# Reshaping a minibinder against PF1381

The target is PF1381, a protein of the UPF0179 family, and the binder is a helical minibinder of 86 residues. Every structure and binding outcome here comes from prediction, not measurement.

Target sequence: MVITLVGEKLAKPGVEFIYYGPAEPCKSCRLARVCTGNLEPGRRYKIIKVRNMEYPCLLHEGKVRVVEVVEPAIDVIIEPRYAVAGSKITLKFVECDDPEKVDLVRPEGLFEGDVVKILEIIGDIECNGRKYKIAKVIRENTQK

Starting binder: MSRRELYDRLVSIFRRFLRGNAAASEVVKEQFEEMLRSPNFLYFAKNVGKLTEKKAVRILFRRFRRIFQQFDIGAWEKFEEYLLSQ

The two are predicted to dock like this:
């Protein structure tokens, strides 16, 4: 769990977003560490709690809210031989060139080489004549 | 027009909107460029030729909308109006 700032309209429990990098407005105030220092670029976050602290944002007509976020479970397709609930795998994206499936093939928030724990196998999917499993995975924190 | 040309055109339209819209900050512009460099978008761009025009536009719209939802949903509504005027 980490603390960050989001626009007030986004600040609802359960909302997910991709953090793409530092927010320039926060660099000009003492809140910059909270806005940019706790998040990793390219990762997906889910709001689990909205705190009662609001601040004006120079770039928005509204305010930013202090929120608590976690990296959520993410659905990704994987080779069936690795599809074992409870196991940990080193993520390697499958070769599926169907652009309609891109969010399952290369989901935002995960990268090749990530260590993930498989929480659940939630379905099957076919791409290019091959069968794959849809796995709900969670990224393991590699810092101990 | 090829689907790659469609992709490039839609990205260009969105860039132009961001540059000309006072509500779009340098943060939103930077976030958009980082999104375009993500593995998700690069893989989509590599394979966009496999989509119909309608599907390609729909998928790109969904992705572009996420940038505004993080910072300012009102700016997204202005983009929708801009696009309809094109």
């Amino acid at each position: 769990m980490v603390i960050t700032l989001v626009g007030e309209k986004l600040a609802k429990p359960g909302v997910e977003f991709i953090y793409y990098g530092p927010a320039e407005p926060c660099k000009s105030c003492r809140l910059a560490r909270v806005c940019t220092g706790n998040l990793e670029p390219g990762r997906r976050y889910k709001i689990i709690k909205v705190r009662n602290m609001e601040y004006p944002c120079l770039l928005h007509e509204g305010k930013v809210r202090v929120v608590e976020v976690v990296e959520p479970a993410i659905d990704v397709i994987i080779e069936p031989r690795y599809a074992v609930a409870g196991s940990k795998i080193t993520l390697k994206f499958v070769e599926c060139d169907d652009p309609e499936k891109v969010d399952l093939v290369r989901p935002e928030g995960l990268f090749e080489g990530d260590v993930v724990k498989i929480l659940e196998i939630i379905g099957d999917i076919e791409c290019n004549g091959r069968k794959y499993k849809i796995a709900k995975v969670i990224r393991e924190n590699t810092q101990k | 027009m090829s689907r790659r040309e469609l992709y490039d055109r839609l990205v260009s339209i969105f860039r132009r909107f961001l540059r000309g819209n006072a509500a779009a900050s340098e943060v939103v512009k930077e976030q958009f460029e980082e999104m375009l460099r993500s593995p998700n978008f690069l893989y989509f761009a590599k394979n966009v030729g496999k989509l119909t025009e309608k599907k390609a536009v729909r998928i790109l719209f969904r992705r572009f909308r996420r940038i505004f939802q993080q910072f300012d949903i009102g700016a997204w509504e202005k983009f929708e109006e801009y696009l309809l005027s094109q």

The site spans two neighboring regions of the target. One includes Y20 and the loop after it, along with K9, L10 and L59. The other runs from C96 to F111 and mixes nonpolar side chains with acidic ones. The binder starts with helix 2 on the first region, helix 3 on the second and helix 4 reaching both.

All swaps are in the binder. Each variant is compared with the parent sequence, meaning the best design so far.

## M35V

What does M35V do to predicted affinity for the target?

It leaves it about the same, so the parent sequence stays. In helix 2, valine rests against target Y20 as methionine does, suggesting that a shorter nonpolar side chain is enough here.

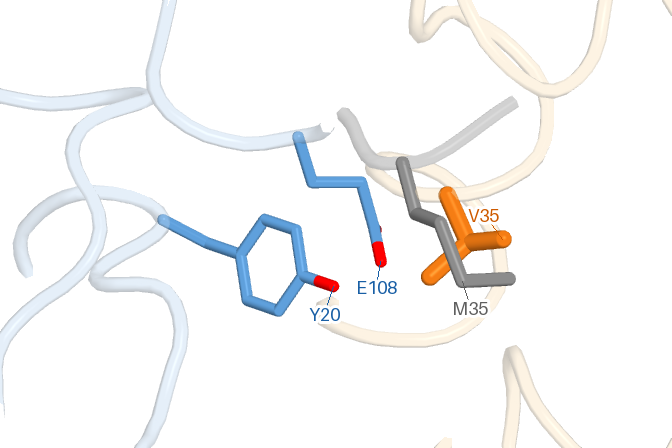
M35V near target Y20 and E108, with the old side chain gray, the new one orange and target residues blue. These views use one predicted model apiece and draw its polar contacts as dashes; some don't hold up in repeat predictions, and the text doesn't count them.

## A24M+E34R+S38T+Y43F

Is A24M+E34R+S38T+Y43F expected to enhance or reduce affinity?

It is expected to enhance it, and this variant becomes the parent sequence. In helix 2, E34 only leans on target Y20, whereas R34 also hydrogen-bonds to the target backbone at Y20, G21 and P22. Arginine suits exposed carbonyls because it is long and rich in hydrogen-bond donors.

Binder T38, in a loop, gains contact with target Y20. In helix 3, F43 gives up tyrosine's hydrogen bond to the target's C96 backbone but keeps its packing and adds target D98. Binder loop position 24 makes no lasting contact either way. No single swap can take the credit.

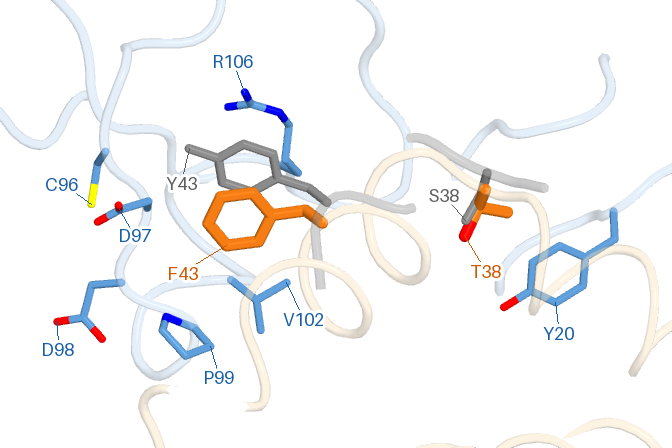
Y43F and S38T with target Y20, C96 to P99, V102 and R106.

## F71I

Relative to the parent sequence, is F71I predicted to bind more tightly or more loosely?

More loosely, so it is dropped. The helix 4 phenylalanine lies against target H60, while isoleucine leaves only a backbone hydrogen bond there. The ring-against-ring packing is probably worth more.

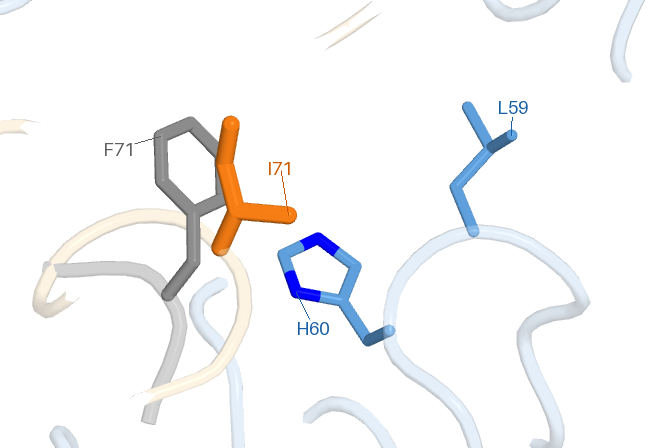
F71I beside target L59 and H60.

## E30R+F43L+L51V+Q69Y

How does predicted affinity respond to E30R+F43L+L51V+Q69Y?

It falls, and the parent sequence stays. Binder L43 keeps target V102, V105 and R106 but no longer reaches C96, D97 or D98. In helix 2, R30 loses glutamate's hydrogen bond to the target's E24 backbone. Binder loop residue 51 still meets target P99 and E100, and position 69 in helix 4 still only grazes target L10. Positions 30 and 43 are plausible causes, but this variant cannot separate them.

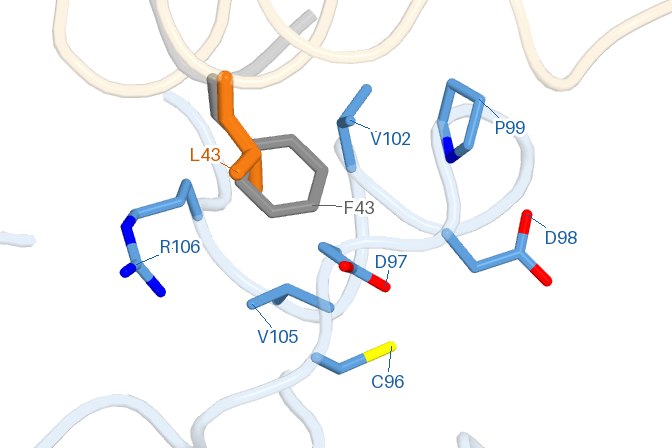
F43L with target C96 to P99, V102, V105 and R106.

## F43I

Should we expect F43I to enhance or reduce affinity?

It is expected to reduce it sharply, and is discarded. Of the ring's partners on the target, isoleucine keeps only V102 and R106. Elsewhere in helix 3, P39, N40 and K50 lose packing against target F111, E108 and D97, respectively. Being nonpolar is evidently not enough: a broad aromatic ring seems to span this patch and seat the helix.

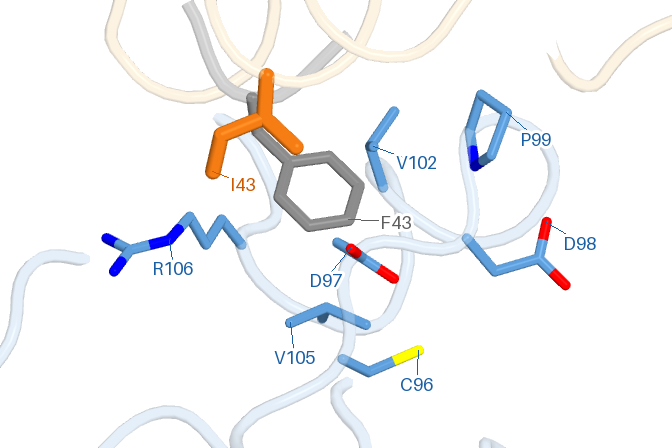
F43I with target C96 to P99, V102, V105 and R106.

## L51E

Does L51E make a tighter or a looser binder in the model?

A much looser one, so L51 stays. Leucine rests on target P99 and E100. Glutamate still touches P99 but puts a negative charge near target D98 and E100, and repulsion likely explains the loss.

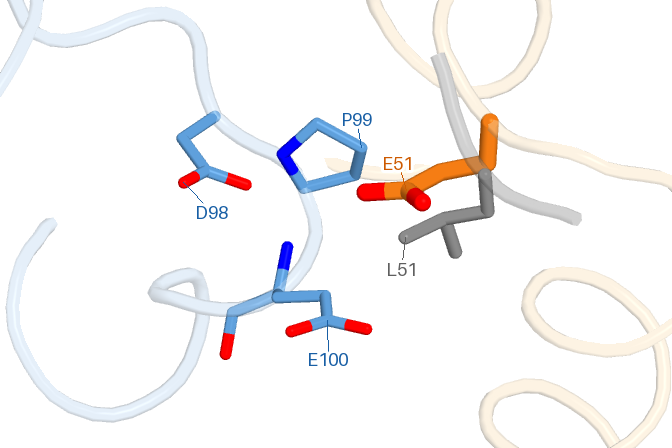
L51E beside target D98, P99 and E100.

## E26L+Q31S+N40R+K55Q

What happens to predicted affinity with E26L+Q31S+N40R+K55Q?

It drops steeply, and the variant is set aside. The model cannot place this binder reliably, so there are no new contacts to read.

In the parent sequence, N40 hydrogen-bonds to target D103 and the R106 backbone, and K55 in helix 4 forms a salt bridge with target E100. In helix 2, Q31 bonds to the target's G21 backbone, while E26 just brushes target P25. Disturbing several polar anchors together may be too much, though no one swap can be blamed.

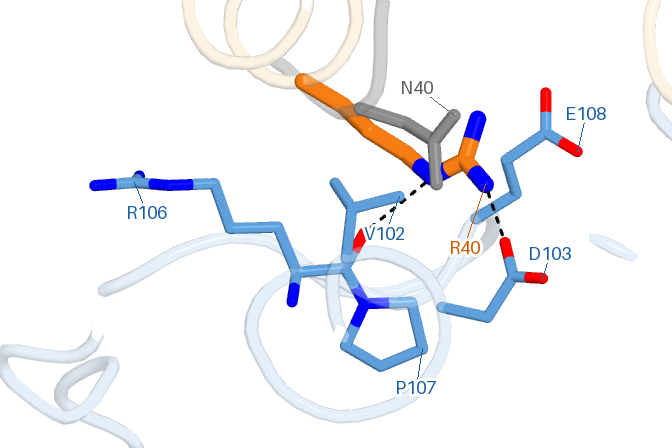
N40R with target V102, D103 and R106 to E108.

## N47L+R63L+Q69H

Is N47L+R63L+Q69H expected to strengthen or weaken binding?

It is expected to weaken it greatly, and the parent sequence stays. In helix 4, L63 cannot make arginine's salt bridge with target D103, and binder N40 also loses its hydrogen bond to that aspartate. Binder L47, in helix 3, keeps asparagine's contacts with target D97 and P99, and H69 remains marginal. Depriving D103 of these partners is a likely cost, although no swap is isolated.

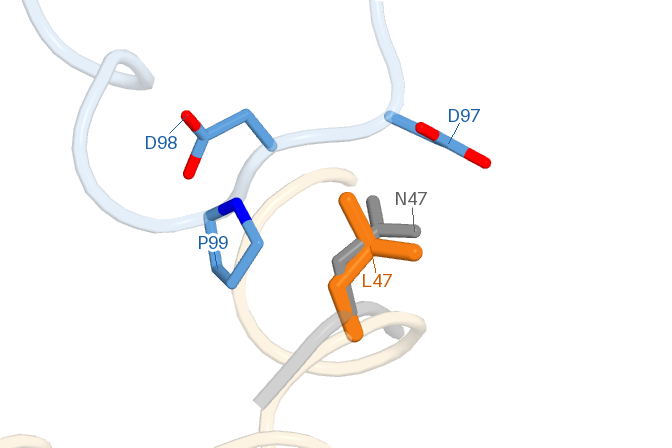
N47L beside target D97, D98 and P99.

## R63K

Compared with the parent sequence, is R63K a tighter or a looser predicted binder?

Tighter, and it is carried forward. Lysine preserves the salt bridge with target D103. Elsewhere, binder R58 pairs with target E100, and binder R66 settles against target I18. Lysine may let helix 4 sit better, but the contacts do not clearly explain the gain.

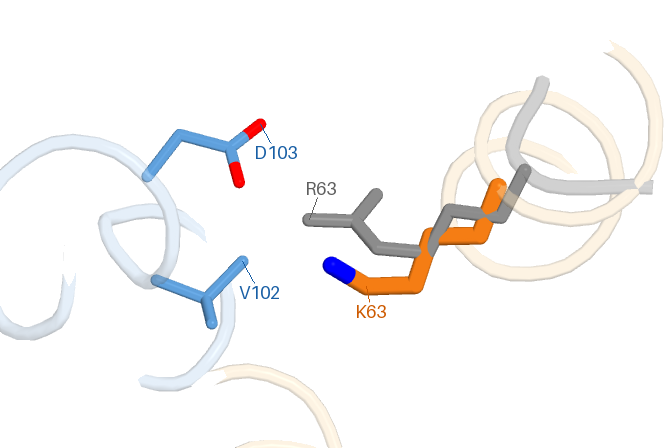
R63K beside target V102 and D103.

## A23L+E30R+L51F

What does A23L+E30R+L51F do to predicted affinity?

It lowers it greatly, so none of these swaps is kept. Binder L23, in a loop, gains only a glancing touch on target L59. Binder R30 gives up glutamate's packing on target A23 and E24 and its backbone hydrogen bond. Binder F51 still meets target P99 and E100, but binder F44, K50 and R58 all lose contacts along that acidic loop. The bulkier ring may crowd its neighbors, though its share is unknown.

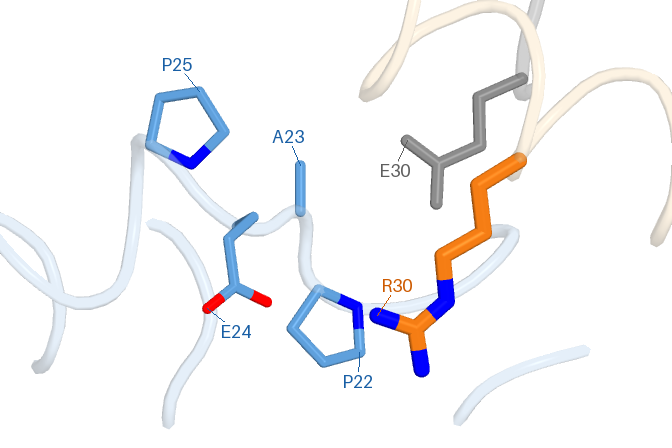
E30R beside target P22 to P25.

## E30R

On its own, is E30R expected to enhance or reduce affinity?

It is expected to reduce it, and E30 stays. Glutamate sits near the like charge of target E24, so reversing its charge looks sensible. Yet arginine forms no salt bridge, loses the backbone hydrogen bond and only skims target A23 and E24. It apparently fits this spot poorly. The smaller loss here suggests that A23L, L51F or both add to the previous one.

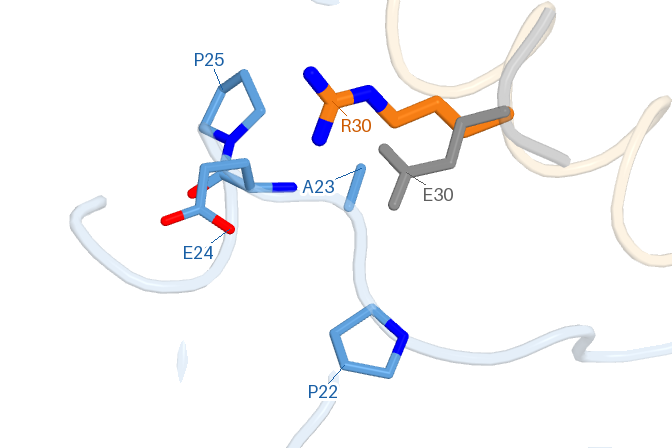
E30R alone, beside target P22 to P25.

## M24Q+E30M+R34L+K63R

Is M24Q+E30M+R34L+K63R modelled as tighter or looser than the parent sequence?

Looser, so it is dropped. Binder L34 still covers target Y20 and G21, but leucine's side chain cannot hydrogen-bond to their backbone. Binder M30 keeps only target A23, and Q24 withdraws from target L59 and H60, which M24 touches in this parent sequence. K63R retains the bridge to target D103 but undoes a favorable swap. Any of these could contribute.

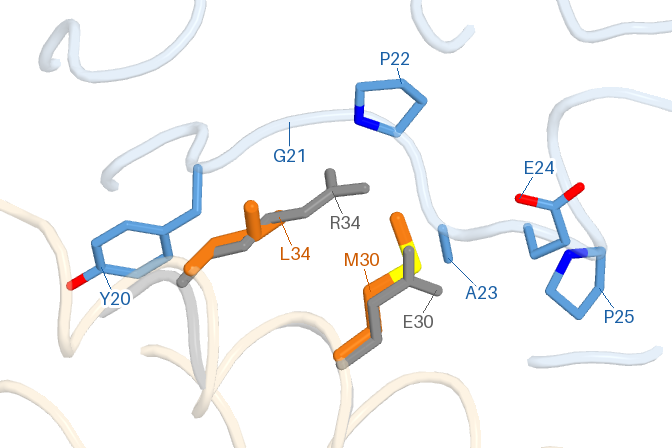
R34L and E30M along target Y20 to P25.

## E30D+R34L+K63R+D72E

Where does E30D+R34L+K63R+D72E take predicted affinity?

Down, and the parent sequence stays. Binder D30 keeps the hydrogen bond to the target's E24 backbone, but L34 again lacks arginine's backbone bonds. Binder loop residue 72 trades a salt bridge with target K9 for a place near the like charge of target E61. R34L and K63R recur from the previous variant, making them reasonable suspects.

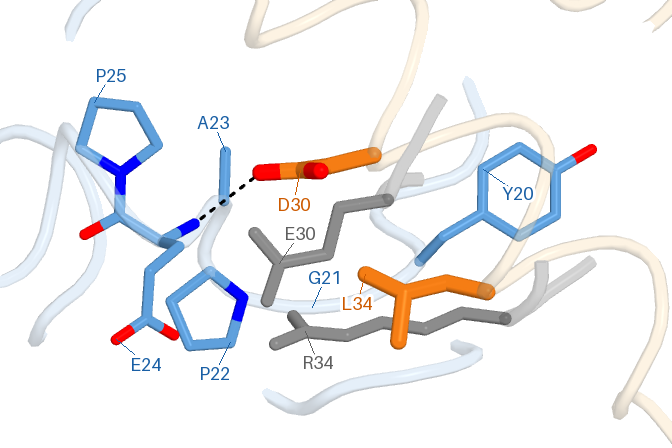
R34L and E30D shown with target Y20 to P25.

## K50R

Is K50R expected to help or hurt affinity?

Neither, so K50 stays. In helix 3, both side chains lie on target D97 and P99 and form a salt bridge with D97, so either positive residue seems to serve. Binder R58 and R66 lose the contacts gained with R63K, which suggests those matter little.

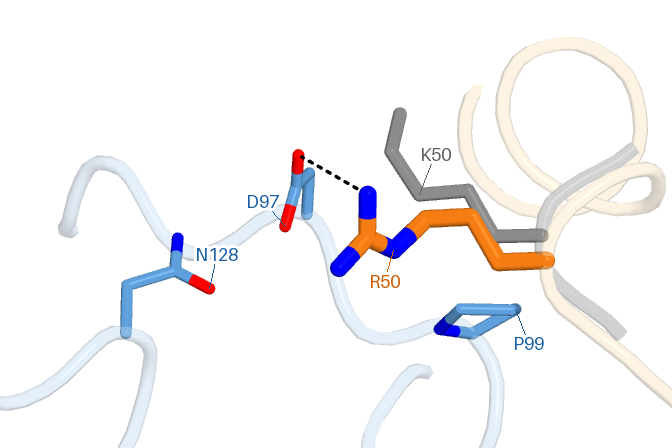
K50R with target D97, P99 and N128.

## A45R+N47H+Q70L

Relative to the parent sequence, is A45R+N47H+Q70L a tighter or a looser predicted binder?

Tighter, and it becomes the new parent sequence. In helix 4, Q70 touches target F17 and hydrogen-bonds to the I18 backbone, whereas L70 packs against target Y20. Leucine is a natural partner for an aromatic ring, which may explain the gain, but the swap is not isolated.

Binder H47 keeps target D97 and P99, and position 45 in helix 3 has no lasting target contact before or after. Binder E30 loses its backbone hydrogen bond, so that bond appears dispensable.

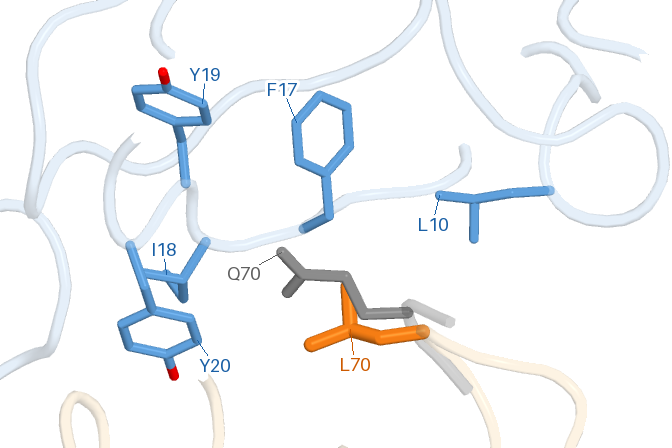
Q70L with target L10 and F17 to Y20.

## M24Q+T38S+L51I+R62D

What effect does M24Q+T38S+L51I+R62D have on predicted affinity?

Little or none, and the parent sequence stays. Binder I51 meets target P99 and E100 as leucine does, and Q24 makes firmer contact with target L59. Binder S38 lets go of target Y20, and D62 in helix 4 loses arginine's salt bridge with target D103. That bridge may be spare because binder K63 remains, though opposing effects could also cancel.

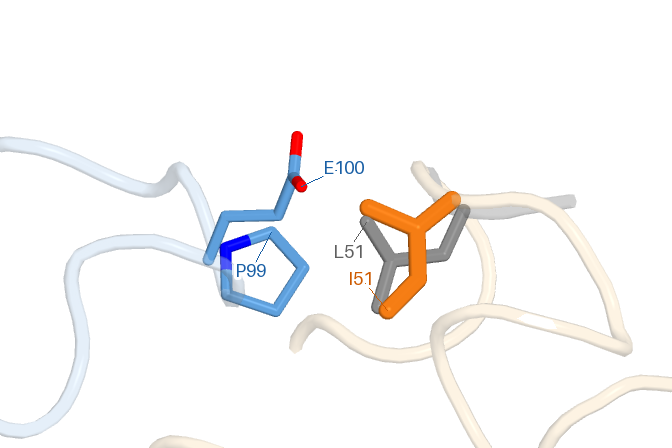
L51I beside target P99 and E100.

## F44I

Is F44I expected to raise or lower affinity?

Neither, so F44 stays. This helix 3 position loses target P99 but keeps V102, while binder V27 and E30 regain contacts around target A23. Unlike its neighbor at 43, it does not seem to need a ring.

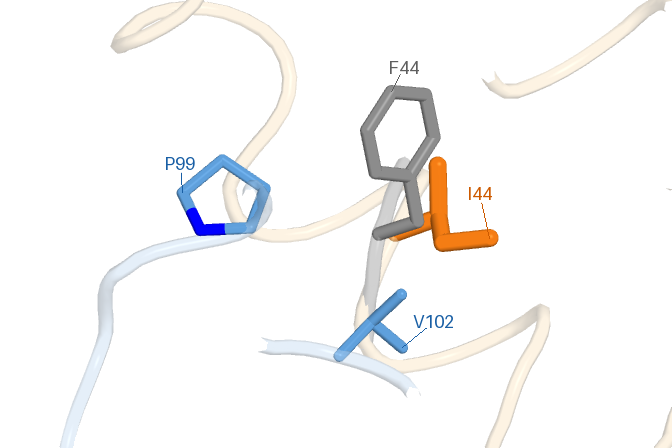
F44I beside target P99 and V102.

## E30P+P39A+D72S

Does the model make E30P+P39A+D72S tighter or looser?

Neither, and it is not kept. Binder P30 makes no lasting contact, which removes the like-charge pairing with target E24. Binder A39 loses target F111, and S72 loses the salt bridge with target K9. These contacts may be peripheral, or their loss may be offset as binder R34 and I67 gain packing on target G21 and Y20.

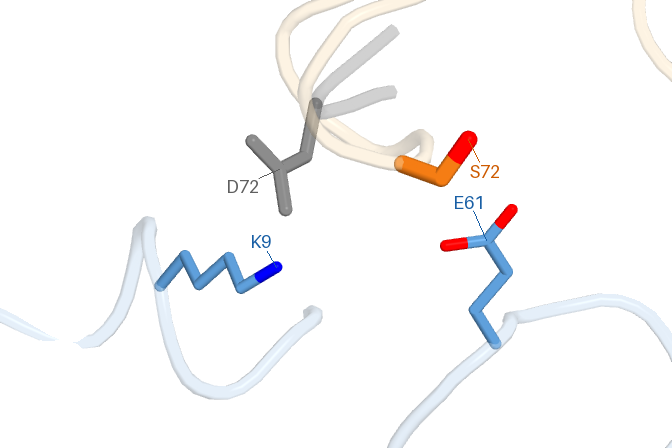
D72S with target K9 and E61.

## Q31V+F44L+D72T

How does Q31V+F44L+D72T change predicted affinity?

It leaves it about level, and the parent sequence stays. Binder V31 exchanges a hydrogen bond to the target's G21 backbone for packing on Y20. Binder L44 only brushes target P99 and V102, and T72 gives up target K9. Positions 44 and 72 again look tolerant.

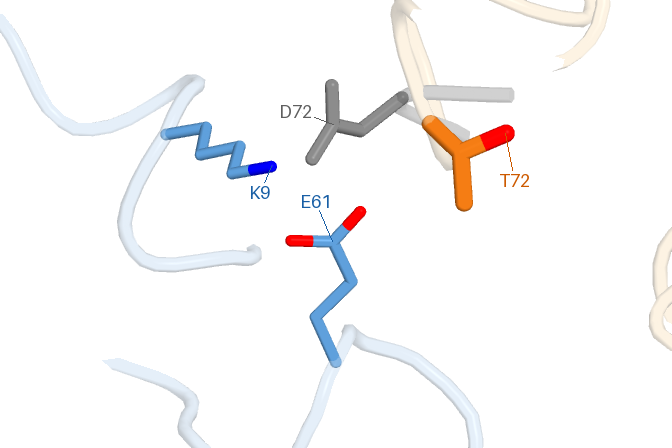
D72T with target K9 and E61.

## What this target wants

The best design carries A24M+E34R+S38T+Y43F+A45R+N47H+R63K+Q70L. It is predicted to bind far better than the starting binder, and its modelled interface is confident.

Final binder: MSRRELYDRLVSIFRRFLRGNAAMSEVVKEQFERMLRTPNFLFFRKHVGKLTEKKAVRILFRKFRRIFQLFDIGAWEKFEEYLLSQ

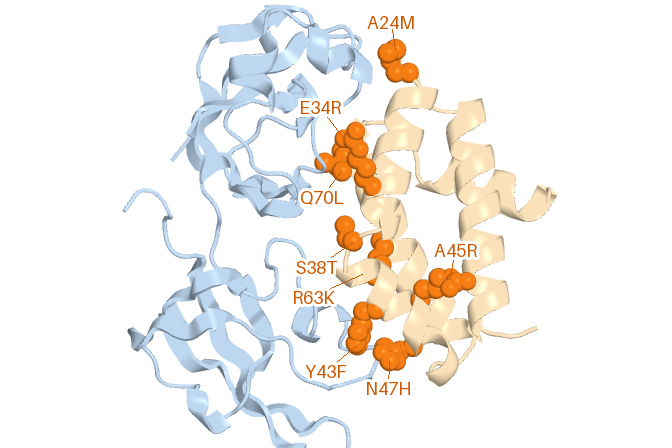
The final complex, with the target pale blue, the binder pale orange and side chains that differ from the start as orange spheres.

On the acidic side of the site, the predictions favor an aromatic ring at binder position 43, spanning target C96 to D98, V102, V105 and R106. They favor a medium nonpolar residue at 51, against target P99. Around these they favor positive partners for the target's acids: lysine over arginine at 63 for D103, and either at 50 for D97. Binder N40 and K55 also look worth keeping, although neither is tested alone.

Around target Y20, the predictions favor nonpolar packing from binder positions 35 and 70, with arginine at 34 bonding to the target backbone. The evidence for 34 and 70 comes only from combined swaps. They also favor phenylalanine at binder 71, by target H60. Binder positions 44 and 72 allow more freedom.

The swaps to avoid, by these predictions, are isoleucine at binder 43 or 71, a negative charge at 51 and arginine at 30. Removing the positive charge at 63 also looks risky.